Engineer: Which surface of calmodulin-like protein 5 does this minibinder cover? Here are the starting sequences.

Target: MAEQLSEEQVAEFKMAFDSVDKNRDGVVNMEELGAVMRALDQAPSEAMLKEFISQMDTDGDSAINFQEFLVAMAKMKALGGKGHLREAFRAFDLDGNGRISVDELKQATAKLGVTLSLEELDVMIREADVDQDGQVDYEEFLHILAQK

Binder: SPVARRGRRKLREAVLPVLDEMEEMYLDNYYVYKMYLLKQIKKGGKGAERAKRVLKELEEDKEDFLREMRKDKEMLRNA

Co-folded model of the target and the binder:
């Protein structure tokens, strides 16, 4: 389900964006962020500011428009202290069908530098797969993670 | 089985960096919003009192986020 922002939330985020967008040019750049942070005694490094902007800047121009800022704030609200492991599960559920196949799990863990053998995958999933269809839902995923 | 136990350990090792990335993204966005609120407080006026209340709520939300994240990471490390 897509994250939805209320009109009140959009107004709050608009105010936040406008406060950072000092010259009213519709974007926030590294200089504007740095100036505000230094005025508030937050002395960030240039590398930190650059990384900060790059995580919000989807078009790669080293500046953030309001739409990009709004997307970042919606993601923050969606992560707001709940469902961290469910979001991790969604990252592994490559086709979004609510279940993780052996192939998806192998691919996802390999991308993260962890190699699971076919035997490890088969045995681990069979021990957790209540309906024996060779796929893992979120409840089974949690059980696997918590089981010693 | 020993094979399954090894697989579960490896899976936990793969999930930890996913949680690390989620935490980094949350904190980056948190700092942007905090910076806006601090600026409103510094300006003073009628907006400053609202910004103080919102900032308090934001700090509590951050503390809750970090507490839950720490709990999840600890489970993955110690299981």
């Amino acid at each position: 389900m897509a994250e939805q922002l209320s009109e009140e939330q959009v107004a709050e985020f608009k105010m936040a964006f406008d406060s950072v967008d000092k010259n009213r040019d519709g974007v926030v750049n590294m200089e504007e962020l740095g100036a505000v942070m230094r005025a508030l005694d937050q002395a960030p490094s240039e590398a930190m500011l650059k990384e900060f902007i790059s995580q919000m800047d989807t078009d790669g121009d080293s500046a953030i428009n309001f739409q990009e800022f709004l997307v970042a704030m919606a993601k923050m609200k969606a992560l707001g202290g709940k469902g961290h492991l469910r979001e991790a599960f969604r990252a592994f559920d490559l086709d979004g069908n609510g279940r993780i196949s052996v192939d998806e799990l192998k691919q996802a863990t390999a991308k993260l530098g962890v190699t699971l053998s076919l035997e490890e995958l088969d045995v681990m999933i069979r021990e957790a797969d209540v309906d024996q269809d060779g796929q893992v839902d979120y409840e089974e995923f949690l059980h696997i993670l918590a089981q010693k | 089985s020993p094979v399954a136990r090894r697989g579960r350990r490896k899976l936990r090792e793969a999930v930890l960096p996913v949680l690390d990335e989620m935490e980094e993204m949350y904190l980056d966005n948190y700092y942007v919003y905090k910076m806006y609120l601090l600026k409103q407080i510094k300006k003073g006026g009628k907006g400053a009192e609202r910004a103080k209340r919102v900032l308090k709520e934001l700090e509590e939300d951050k503390e809750d986020f970090l507490r839950e994240m720490r709990k999840d990471k600890e489970m993955l490390r110690n299981a």

Analyst: It covers hydrophobic patches in both halves of the target, along with an acidic rim. The binder has 79 residues and two helices, with helix 1 making most of the contacts. All structures and binding effects here, however plausible, are computed rather than measured.

Engineer: Each step alters the best binder so far, the baseline. What does Tyr33→Ser in helix 1 do?

Analyst: It performs about the same in silico, so the baseline stays. The tyrosine only grazes target Ala16, Met73 and Met76, whereas serine rests against target Leu70 and hydrogen-bonds to its backbone. The binder also shifts position, so the tie is hard to interpret from this side chain alone.

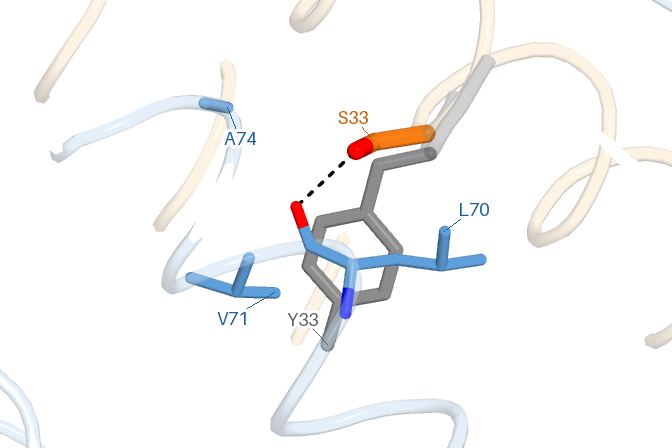
Tyr33→Ser near target Leu70, Val71 and Ala74, with the old binder laid onto the new pose, the old side chain gray, the new one orange and target residues blue. Here and below, any dashes link polar atoms that lie close in one sampled model; the text follows the consensus of the predictions, so the two can differ.

Engineer: And Lys39→Tyr, farther along that helix?

Analyst: It outperforms the start by a wide margin and becomes the baseline. Lysine hardly reaches target Val36 and Leu40, while tyrosine lies against target Ser19, Lys22, Val36 and Ala39. A broad ring with a polar tip probably suits this partly hydrophobic, partly polar patch.

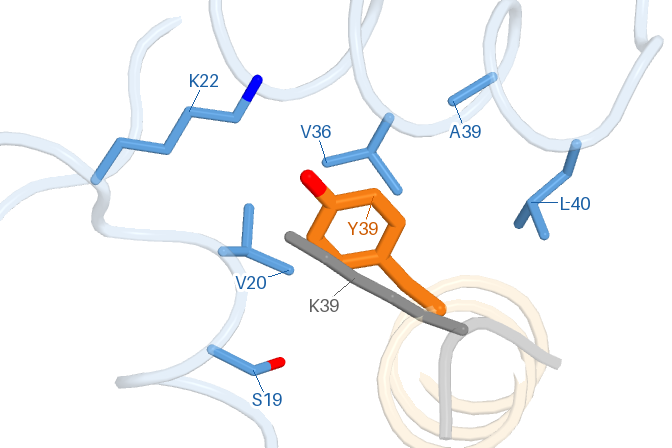
Lys39→Tyr beside target Ser19, Lys22, Val36 and Ala39.

Engineer: How does Val15→Asp in helix 1 fare?

Analyst: It underperforms severely and is dropped. Valine nestles against target Phe92 and Leu145. The variant has no reliably predicted placement, so its contacts are unknown, but burying a charge among those nonpolar groups is likely to be costly.

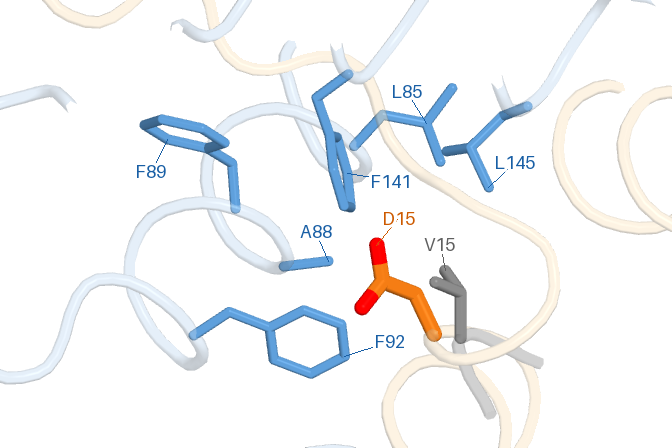
Val15→Asp laid onto the earlier pose, near target Phe92 and Leu145.

Engineer: What about Leu58→Lys in helix 2?

Analyst: The baseline far outperforms it in silico. Leucine touches target Met76, while lysine finds no lasting partner on the target. Losing that nonpolar contact may matter, and the charge might also disturb packing between the binder's helices.

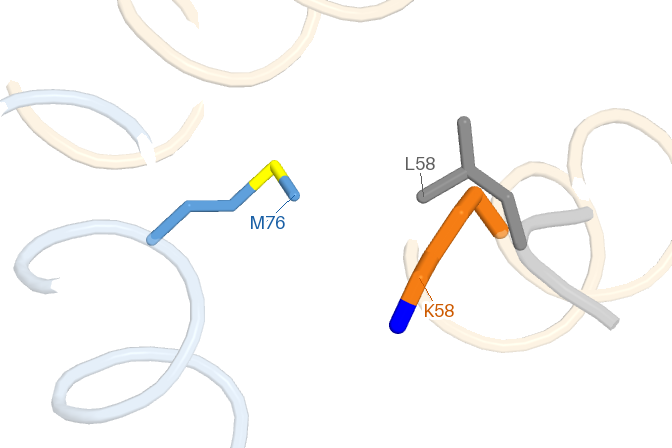
Leu58→Lys beside target Met76.

Engineer: What happens with Asn29→Phe, midway along helix 1?

Analyst: This replacement underperforms heavily. Both side chains meet target Met76, but only asparagine hydrogen-bonds to the backbone of target Ala72. The site seems to favor a compact polar group that can satisfy the backbone over extra hydrophobic bulk.

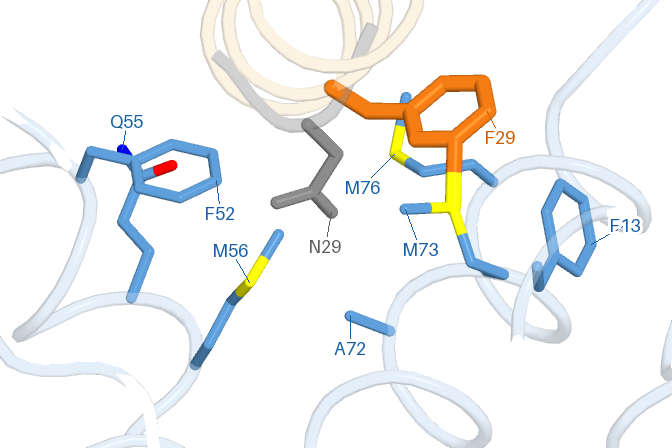
Asn29→Phe among target Phe52, Met56, Ala72 and Met76.

Engineer: And Tyr36→Asp in the same helix?

Analyst: It underperforms by a large margin, so tyrosine stays. The ring occupies a pocket formed by target Ala16, Phe17, Val20 and Phe69. Aspartate keeps only Ala16 of these and adds a hydrogen bond to target Ser19, apparently poor compensation for vacating a hydrophobic pocket.

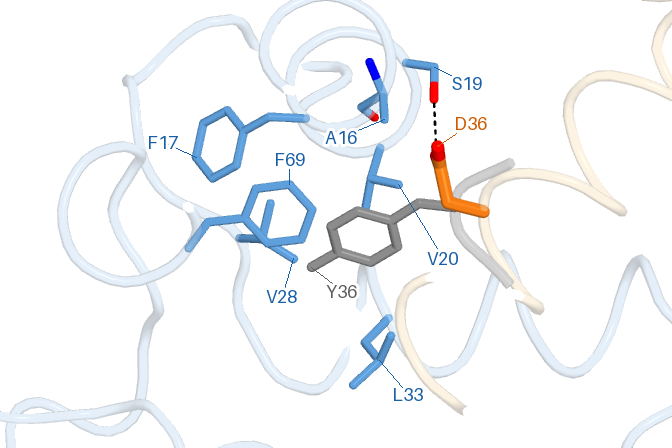
Tyr36→Asp with target Ala16, Phe17, Ser19, Val20 and Phe69.

Engineer: What comes of Phe65→Val/Ala79→Met, in helix 2 and at the binder's tail?

Analyst: The pair outperforms the baseline in silico, and both replacements carry forward. Valine keeps phenylalanine's contact with target Leu79 but gives up His84. Methionine extends the tail's reach from target Ala146 to Gln147 and Lys148 as well. That added coverage may help, but neither replacement appears alone, so neither can take the credit.

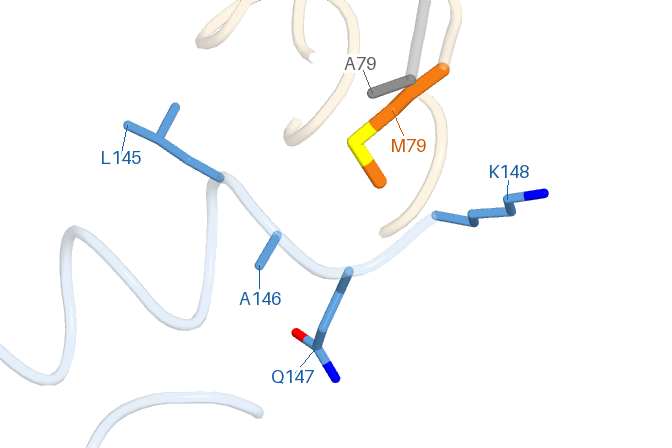
Ala79→Met beside target Ala146, Gln147 and Lys148.

Engineer: How about Lys71→Glu in helix 2?

Analyst: The result is level with the baseline, and it is not kept. Lysine sits near the like charge of target Lys82, and glutamate makes no persistent target contact. Binder Glu68 meanwhile trades its salt bridge with Lys82 for a hydrogen bond to that residue's backbone, perhaps offsetting any relief from repulsion.

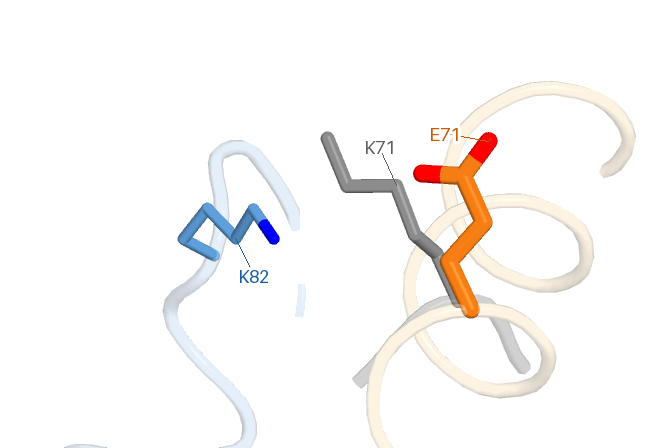
Lys71→Glu near target Lys82.

Engineer: What does Ala4→Trp do at the start of helix 1?

Analyst: It underperforms, so alanine remains. Alanine fits against target Val123 and Glu127, and tryptophan adds Met124 and Ile144. However, binder Ser1 loses a hydrogen bond to target Glu127, and binder Arg8 loses both its salt bridge there and its contact with target Met124. The large ring seems to displace useful neighbors.

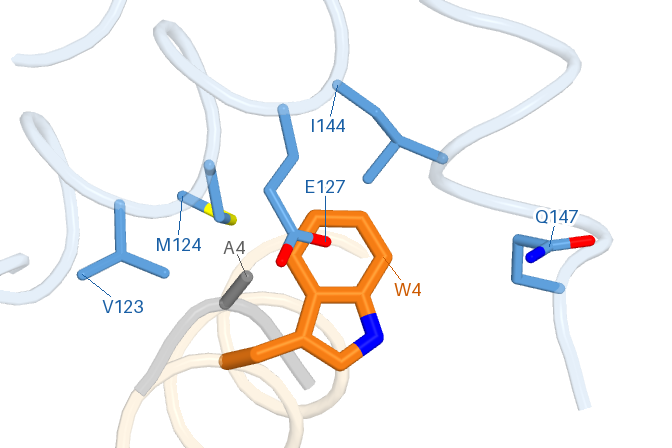
Ala4→Trp with target Val123, Met124, Glu127 and Ile144.

Engineer: And Arg50→Gly in helix 2?

Analyst: In silico it greatly underperforms the baseline. Arginine leans on target Met15, while the glycine variant yields no trustworthy pose. Glycine removes the side chain and tends to loosen helices, so the cause could lie in the interface, the fold or both.

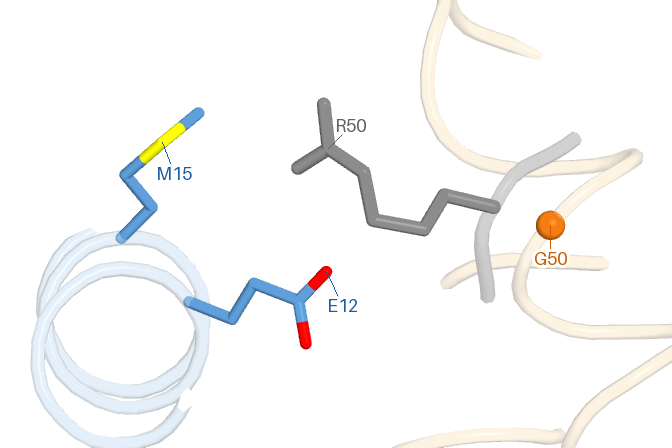
Arg50→Gly near target Glu12 and Met15.

Engineer: How does Tyr36→Met in helix 1 compare?

Analyst: It outperforms the baseline and is carried forward. Methionine meets the same target residues as tyrosine: Ala16, Phe17, Val20 and Phe69. Elsewhere, binder Met25 gains contact with target Leu79, and binder Arg50 with target Glu12. Together with the aspartate result, this suggests a pocket that wants nonpolar filling and accommodates a flexible chain better than a rigid ring bearing a hydroxyl.

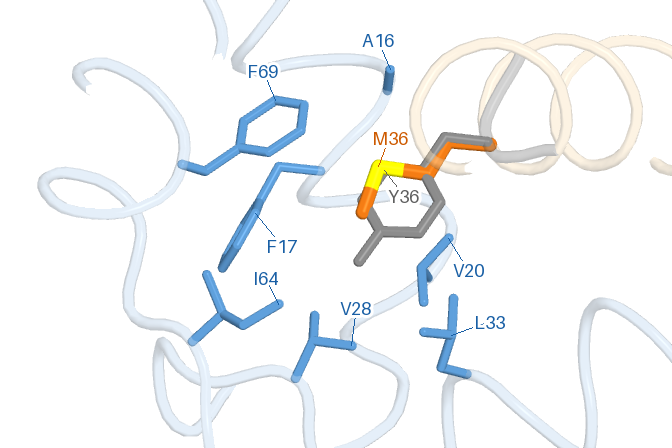
Tyr36→Met among target Ala16, Phe17, Val20 and Phe69.

Engineer: What about Arg12→Glu/Val32→Ile, both in helix 1?

Analyst: Together they underperform, and neither is kept. Arginine lies along target Leu145 and hydrogen-bonds to the backbone of Gln147, whereas glutamate just brushes Leu145. Isoleucine retains valine's contacts with target Phe52 and Met56 and adds Leu33. Losing arginine's interactions is a plausible cause, though crowding by isoleucine cannot be excluded.

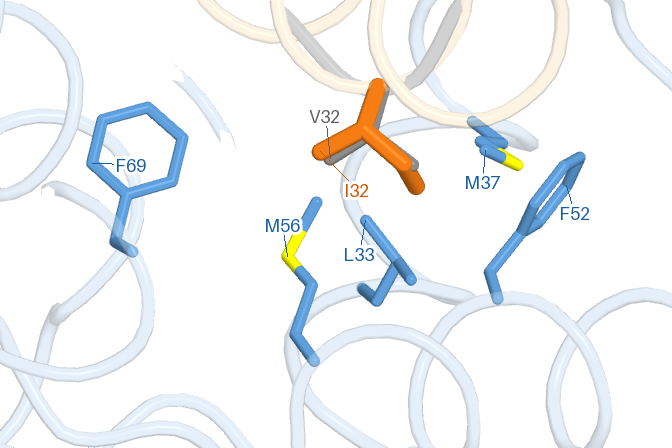
Val32→Ile beside target Leu33, Phe52 and Met56.

Engineer: And Gly47→Asp in helix 2?

Analyst: It roughly matches the baseline, which stands. Aspartate settles against target Met15, which glycine scarcely reaches. Binder Arg50 also picks up Met15 but loses its salt bridge with target Glu12, so the gains and losses may cancel.

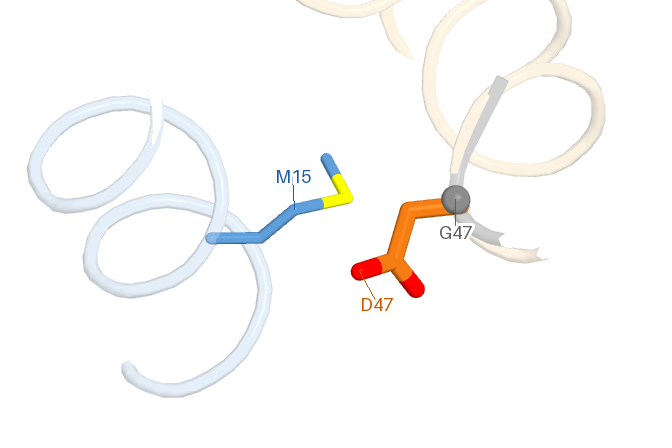
Gly47→Asp beside target Met15.

Engineer: What is the effect of Asp28→Val in helix 1?

Analyst: This step is about even in silico, and aspartate stays. Valine keeps the contacts with target Phe52 and Gln55. It removes a like-charge encounter with target Glu51 but also a hydrogen bond to Gln55, which looks like a balanced trade.

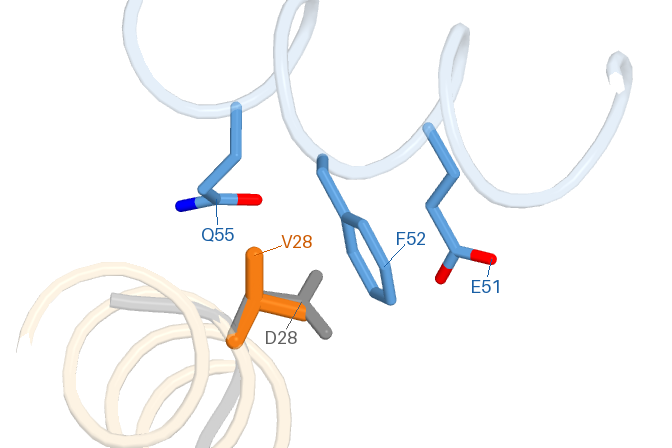
Asp28→Val with target Glu51, Phe52 and Gln55.

Engineer: How does Arg8→Ile/Arg12→Leu do, early in helix 1?

Analyst: The baseline outperforms it, so both arginines stay. Isoleucine reaches target Phe141 and Leu145, and leucine adds target Phe89. Gone, though, are binder Arg8's salt bridge with target Glu127 and the arginines' hydrogen bonds to the target backbone at Gln147 and Lys148. Binder Leu11 also loses target Ile144 and Leu145. The new nonpolar contacts apparently fail to repay those losses, although the two replacements cannot be judged separately.

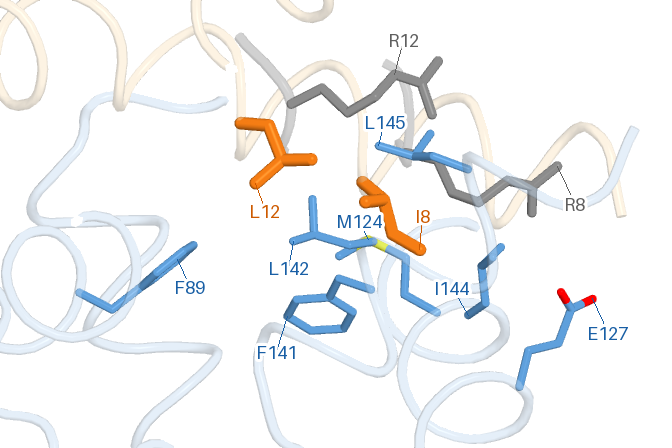
Arg8→Ile/Arg12→Leu near target Phe89, Glu127, Phe141 and Leu145.

Engineer: And Asp72→Met in helix 2?

Analyst: It makes no clear difference and is not adopted. Both side chains touch target His84 and Leu85, but methionine forfeits the salt bridge to target Lys82 and the hydrogen bond to His84. Those polar links may contribute little, or new packing elsewhere may compensate. The contacts do not settle which.

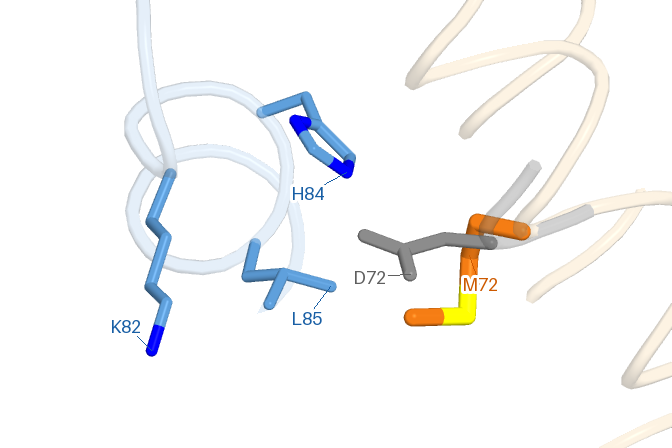
Asp72→Met beside target Lys82, His84 and Leu85.

Engineer: Which design comes out best overall?

Analyst: The one carrying Tyr36→Met/Lys39→Tyr/Phe65→Val/Ala79→Met. It far outperforms the start in silico, and its interface is predicted with confidence.

Its sequence: SPVARRGRRKLREAVLPVLDEMEEMYLDNYYVYKMMLLYQIKKGGKGAERAKRVLKELEEDKEDVLREMRKDKEMLRNM

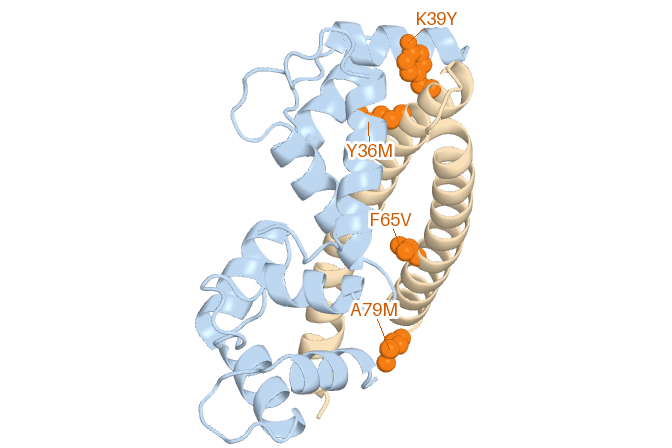
The whole final complex, with the target pale blue, the binder pale orange and the side chains that differ from the start as orange spheres.

Engineer: So what does this target want from a binder?

Analyst: The predictions favor a long helix with a hydrophobic face and well-placed polar anchors. On the binder, that means nonpolar Val15 against target Phe92 and Leu145, flexible Met36 in the pocket by target Phe17 and Phe69, and aromatic Tyr39 on the mixed patch nearby. Binder Asn29 supplies a hydrogen bond to the target backbone, while Arg8 and Arg12, judged only within paired replacements, appear to anchor target Glu127 and the target's tail. A small residue at binder position 4 leaves room for that network.

Beyond helix 1, the predictions favor keeping binder Arg50 and Leu58, with Val65 and Met79 taken together. They disfavor charges at hydrophobic sites, glycine at position 50, and bulk that displaces hydrogen bonds or salt bridges. Binder positions 28, 33, 47, 71 and 72 each tolerate the one replacement tried, with no clear predicted gain.